Engineer: The target is a bacterial ABM domain-containing protein: MNKGTITEIVEFNIMPGISDEEFIEIVNSLEEGFHKKQKGFIDTELVKGKDRQWIMIQHWESRDSVKESSRLLMREEITNDFRDMIDPKSVRMLILDKIKTWNK
The starting binder is a nanobody: QVQLVESGGGLVQAGGSLRLSCVVSGSVSSIRIMGWYRQAPGKQRELVAAITAKGREMYVDSVKGRFTISKDNAKKTVYLQMNSLKPEDTADYFCNLRDKKGFFAFVWGQGTQVTVSS

The two are predicted to dock like this:
């Protein structure tokens, strides 16, 4: 059994008045300029809920990778545009162990 | 150390206007966003409006068209012009800022009470 992969789920509201297209472009920049360069990063899935709610579902090789990436995300200037688009009072995060995947 | 001081609250009849002010004092690096939140009795503090360093204004739907956020960089002050006030706008109003390092903005003032009578 493959162990150690981590699922990170971050749900948040974007700030009002931001279009889907604008936010997706900010996430593109975050993914290309920040996440892809993080040790242990696997991928990001971006999904949209009701109103201003969005969720980032990310996979990592280890909990240490998630911890270090989260620390850098809060400090690195390249992440500022993304962080500006988020309502900080709305952020919730889960860090979960991946147990099993079922594919078609 | 940074301090935020809100003022301009008060009692007003429905349909009236108030202008809130928030003065920033102390040592602040790069301010990226300033905003107004409000908290009605028994409810959680919620976003009302925000303005970025470059002047982009953001409003929640319930206040859009009635409230205007603005800033005066020379006075280190942010304003909330509240027009067409409704009883449901009754709340404590809090100013908040986010600096270069503050994703979870934790600097709040003491608030200013707005009461809108019907």
């Amino acid at each position: 059994m493959n162990k150690g992969t981590i699922t990170e789920i971050v749900e948040f509201n974007i700030m009002p008045g931001i279009s889907d297209e604008e936010f997706i472009e900010i996430v593109n920049s975050l993914e290309e300029g920040f996440h892809k360069k993080q040790k242990g990063f696997i991928d990001t899935e971006l999904v949209k809920g009701k109103d201003r709610q969005w969720i980032m579902i990310q996979h990592w090789e280890s909990r240490d990778s998630v911890k270090e990436s989260s620390r850098l995300l809060m400090r690195e200037e390249i992440t500022n545009d993304f962080r500006d688009m988020i309502d900080p009072k709305s952020v919730r995060m889960l860090i979960l162990d991946k147990i099993k995947t079922w594919n078609k | 150390q940074v301090q935020l001081v809100e003022s301009g609250g008060g009692l007003v009849q429905a349909g009236g206007s108030l202008r809130l002010s928030c003065v920033v004092s102390g040592s602040v690096s790069s301010i990226r966003i300033m905003g107004w939140y409000r908290q009605a009795p028994g409810k959680q503090r919620e976003l009302v409006a925000a303005i970025t360093a470059k002047g982009r204004e953001m409003y929640v739907d319930s206040v859009k068209g009635r409230f205007t956020i603005s800033k005066d960089n020379a006075k280190k002050t942010v304003y909330l012009q509240m027009n067409s006030l409704k009883p449901e706008d009754t709340a404590d109003y809090f100013c908040n800022l986010r600096d270069k390092k503050g994703f979870f903005a934790f600097v709040w003032g003491q608030g200013t009470q707005v009461t809108v009578s019907s």
How does it sit?

Analyst: Every structure and binding effect here is a computational prediction, not a measurement. Numbering is sequential along each chain, not by antibody convention. The binder's CDR1 meets target Asn80, Asp81 and Asp84, while CDR2 reaches target Met15 to Gly17 and Glu22. CDR3 lies against target Met74, Ile86, Pro88 and Val91, and the framework adds contacts.

Engineer: Binder Ile33 in CDR1 rests on target Asp84, and Lys101 in CDR3 grazes target Met74. Is the I33H plus K101Y design predicted to be the better binder?

Analyst: No, predicted far worse. It cannot be placed reliably on the target, and neither mutation can be blamed alone. The starting design remains our template.

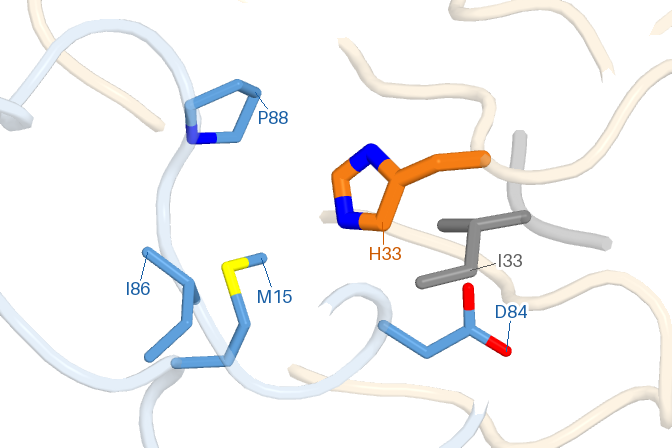
I33H near target Met15, Asp84, Ile86 and Pro88, with the old side chain gray, the new one orange and target residues blue. In every panel, a dashed line is a polar contact in that particular model; a bond that most other predictions lack is treated as absent in the text.

Engineer: Lys100 in CDR3 lies against target Glu77 and forms a salt bridge with it. How does K100R alter the interaction?

Analyst: It leaves the predicted interaction about the same. Arginine keeps the salt bridge, so either positive side chain seems to serve. The template keeps lysine.

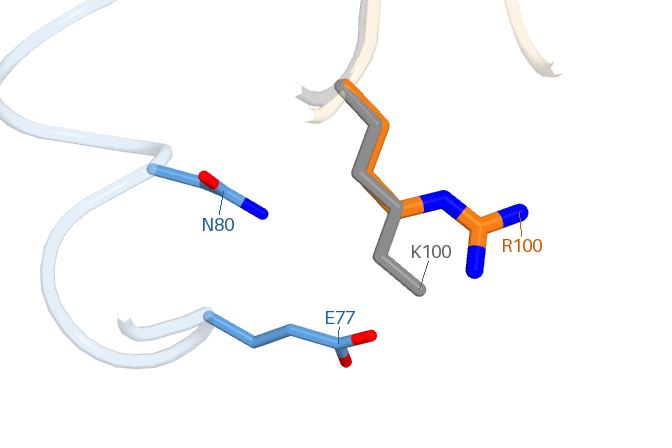
K100R with target Glu77 and Asn80.

Engineer: Tyr59 in CDR2 only brushes target Pro16. Does binding rise after Y59L?

Analyst: Yes, predicted binding rises, and this becomes the template. Leucine touches Pro16 just as lightly, so the contacts do not explain the gain.

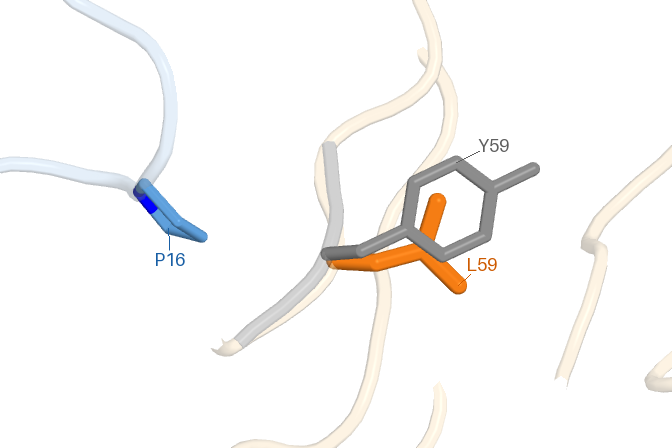
Y59L beside target Pro16.

Engineer: Back to binder Ile33, against target Asp84. Is I33V predicted to bind better?

Analyst: No, predicted worse, so the template stands. Valine is one carbon smaller but still rests on Asp84, leaving no clear cause in the contacts.

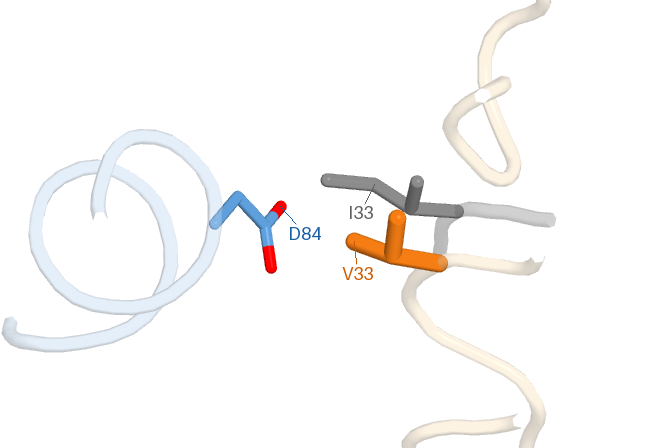
I33V beside target Asp84.

Engineer: Ser30 in CDR1 has no lasting contact with the target. What does S30G do to the interaction?

Analyst: The modelled interaction is essentially unaltered. Glycine makes no lasting contact either, and the mutation is not kept.

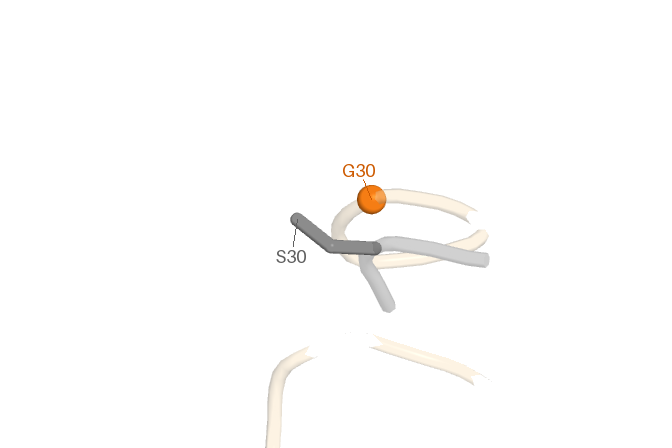
S30G, with no target residue close enough to draw.

Engineer: Now pair S30G with K100S, replacing the binder lysine that bridges to target Glu77. Does binding rise?

Analyst: No, predicted binding stays flat, and the template is unchanged. Binder Gly30 remains off the target, and Ser100 merely grazes target Asn80. The salt bridge is gone, which suggests it contributes little, as is common for charge pairs exposed to water.

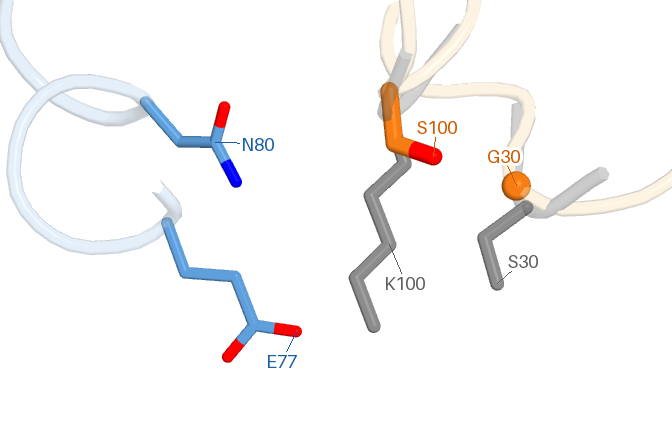
K100S and S30G, with target Glu77 and Asn80.

Engineer: Binder Ile33 sits on target Asp84, and binder Lys101 skims target Met74. Is I33V with K101D the better binder?

Analyst: No, predicted comparable, so neither is adopted. Binder Val33 keeps its contact, while Asp101 has no steady partner. Elsewhere, binder Lys54 gains a salt bridge to target Asp81, and binder Met58 reaches target Ile18. Binder Tyr37 lets go of target Asp87 and Lys89, and binder Leu47 also leaves Asp87. These gains and losses may cancel.

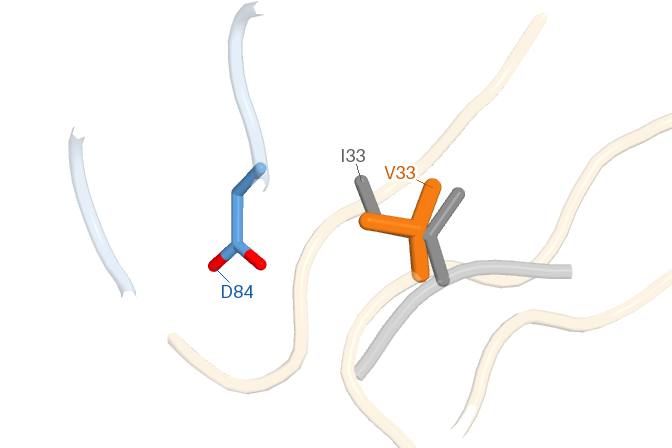
I33V from the design with K101D, beside target Asp84.

Engineer: Arg32 in CDR1 lies against target Asn80 and Asp84, with salt bridges to Asp81 and Asp84. How does R32L alter the interaction?

Analyst: The predicted interaction is greatly diminished, and no dependable binding pose emerges. Leucine cannot pair with carboxylates, so this acidic patch probably needs the charge and hydrogen bonds of arginine, which stays.

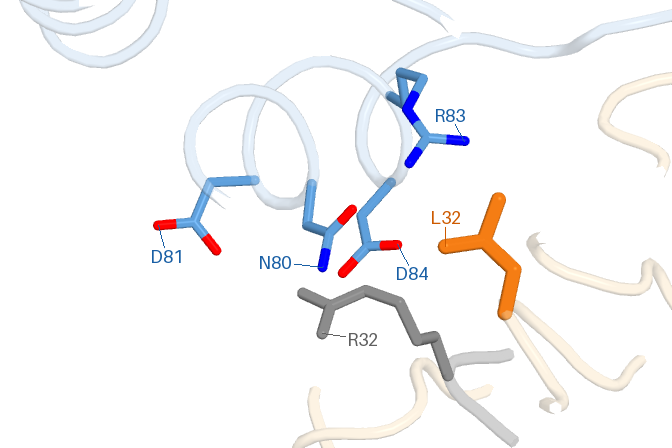
R32L with target Asn80, Asp81, Arg83 and Asp84.

Engineer: Arg98 in CDR3 contacts target Met15 and Pro88 and hydrogen-bonds to the backbone of target Arg83 and Ile86. Does binding rise after R98K?

Analyst: No, predicted binding falls sharply, so arginine stays. Lysine retains only the bond to Arg83. Charge alone seems insufficient: arginine's flat guanidinium group can span backbone carbonyls that a single amine cannot.

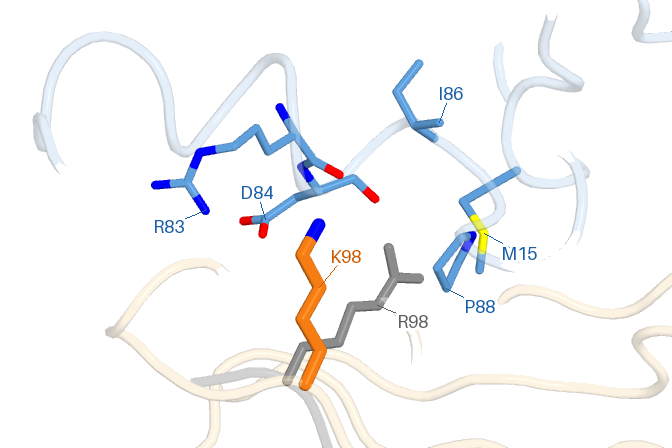
R98K among target Met15, Arg83, Asp84, Ile86 and Pro88.

Engineer: Take I33V with G102N. Binder Ile33 touches target Asp84, and Gly102 in CDR3 just reaches target Arg83. Is this design predicted to be better?

Analyst: Yes, predicted better, and both mutations enter the template. Binder Val33 stays on Asp84, while Asn102 has no stable contact. Binder Lys54 bridges to target Asp81, binder Met58 meets target Ile18, and binder Arg98 adds a bond to the backbone of target Asp84. Binder Arg32 loses its Asp81 bridge, and binder Tyr37 leaves target Asp87 and Lys89. Since I33V alone fares worse, G102N appears to help alongside valine, perhaps by reshaping the loop.

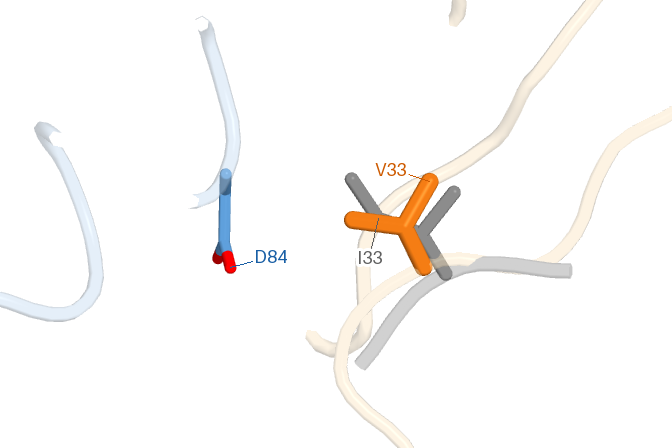
I33V from the design with G102N, beside target Asp84.

Engineer: Lys54 in CDR2 now pairs with target Asp81. What does K54M do to the interaction?

Analyst: The computed interaction is diminished, so lysine stays. Uncharged methionine finds no steady partner, and the lost salt bridge is a likely cause. The new contacts of binder Met58 and Arg98 also vanish, while Met58 returns to target Pro16 and binder Tyr37 to target Asp87 and Lys89. The bridge may help set how the nanobody sits.

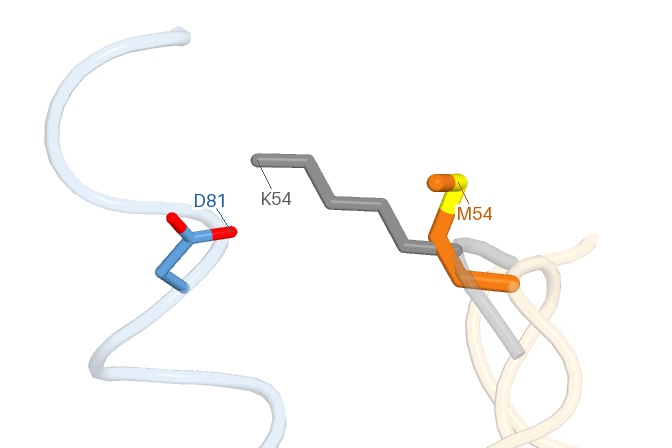
K54M beside target Asp81.

Engineer: Val28 in CDR1 makes no persistent target contact. Does binding rise after V28T?

Analyst: Yes, it is predicted to rise, and this is the new template. Threonine also stays off the target, so contacts offer no explanation. Swapping a methyl for a hydroxyl might favor a useful loop shape.

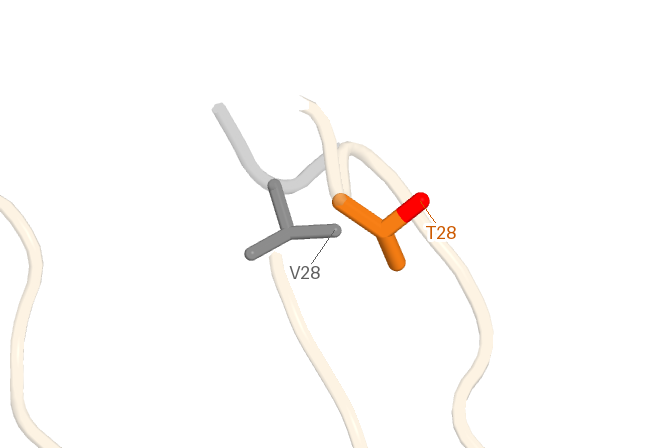
V28T with the old binder laid onto the new pose and no target residue near enough to draw.

Engineer: Binder Arg98 bonds to the backbone of target Arg83, Asp84 and Ile86 and touches Pro88. Phe104, also in CDR3, covers target Met74 and Val91. Is R98V with F104I the better binder?

Analyst: No, predicted far worse, and both are dropped. Binder Val98 keeps only Pro88, which Ile104 scarcely reaches. The links to target Asp81 from binder Lys54 and to target Ile18 from binder Met58 also go, although binder Tyr37 and Ala50 gain contacts. Lost hydrogen bonds and lost aromatic packing could both matter, but their shares cannot be separated.

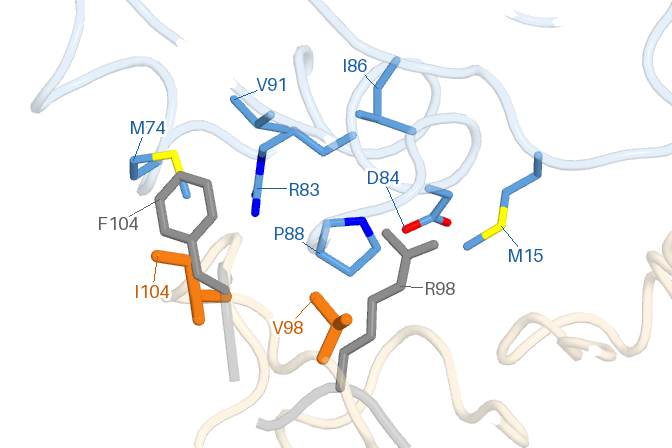
R98V and F104I with target Met74, Arg83, Asp84, Ile86, Pro88 and Val91.

Engineer: In this template, binder Arg32 touches target Asn80 and again bridges both Asp81 and Asp84. How does R32Y alter the interaction?

Analyst: The predicted interaction is diminished, and the template stands. Tyrosine holds no steady contact, and binder Phe104 leaves target Met74, though binder Lys54 now presses against Asp81. As with leucine, a neutral side chain seems poorly matched to the aspartates.

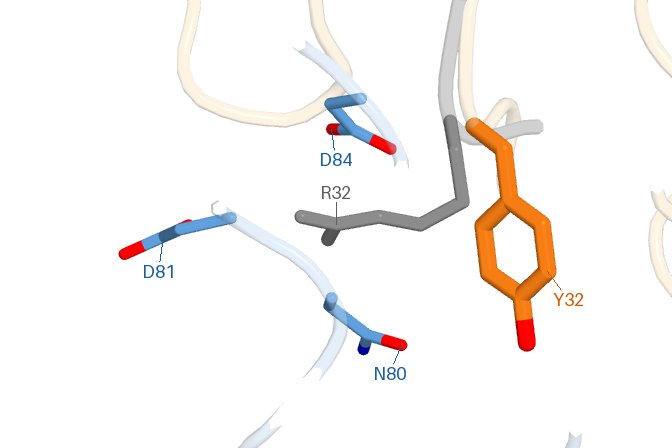
R32Y with target Asn80, Asp81 and Asp84.

Engineer: Binder Leu59 lightly touches target Pro16 and Gly17. Does binding rise after L59F?

Analyst: No, predicted binding falls, so leucine stays. Phenylalanine grazes the same residues, while binder Arg98 loses its bond to target Arg83. Both tyrosine and phenylalanine trail leucine, so an aromatic ring here may indirectly disturb the fit.

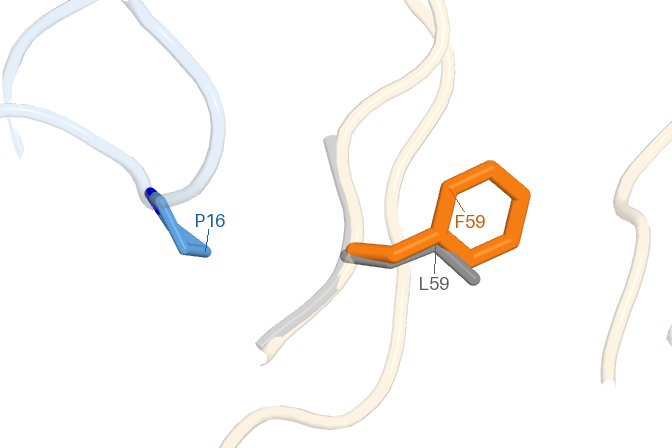
L59F beside target Pro16.

Engineer: Phe106 in CDR3 rests on target Pro88 and Lys89. Is F106Y predicted to be better?

Analyst: No, predicted comparable, and it is not kept. The ring makes the same contacts, and the hydroxyl apparently adds little.

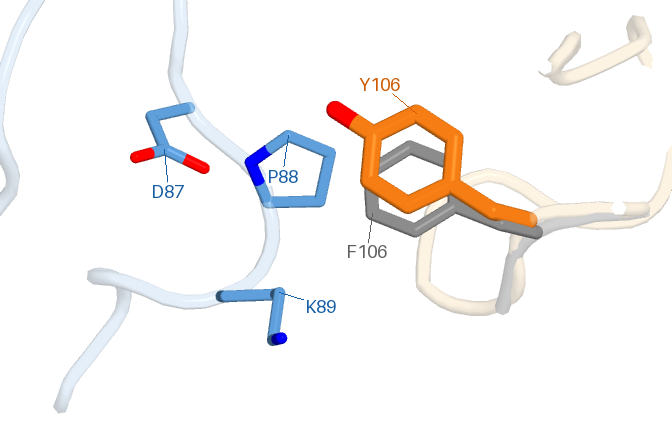
F106Y with target Asp87, Pro88 and Lys89.

Engineer: Which design is best overall?

Analyst: The one carrying V28T, I33V, Y59L and G102N: QVQLVESGGGLVQAGGSLRLSCVVSGSTSSIRVMGWYRQAPGKQRELVAAITAKGREMLVDSVKGRFTISKDNAKKTVYLQMNSLKPEDTADYFCNLRDKKNFFAFVWGQGTQVTVSS
It is predicted to bind far better than the start, with a confidently modelled interface.

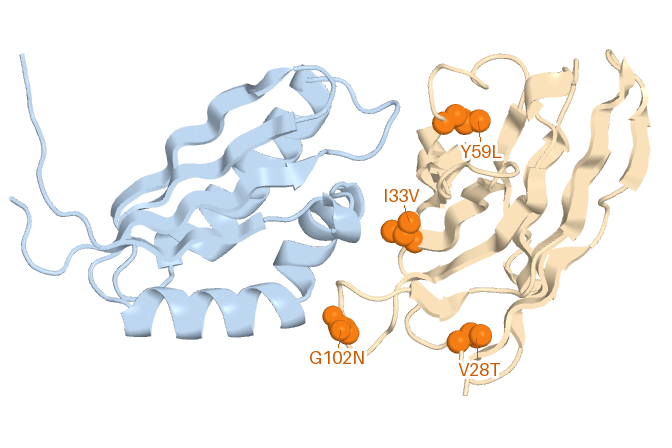
The final complex, with the target pale blue, the binder pale orange and side chains that differ from the start as orange spheres.

Engineer: What does this target want from a binder?

Analyst: The predictions favor positive side chains, binder Arg32 and Lys54, at the acidic patch of target Asp81 and Asp84. They also favor arginine at binder position 98, bonding to the backbone of target Arg83, Asp84 and Ile86. Binder Phe103, Phe104 and Phe106 cover the hydrophobic surface of target Met74, Pro88 and Val91. Binder Leu47, Met58 and Val60 settle around target Met15 to Ile18, and binder Arg56 pairs with target Glu22, though no mutation probes those four.

On the binder, the predictions also favor Thr28, Leu59 and Asn102 paired with Val33, even though only the valine makes firm contact. Positions 30, 100 and 106 tolerate the mutations tried. The predictions argue against neutral residues at 32 or 54, aromatic rings at 59, I33V on its own, and replacing Arg98, even with lysine.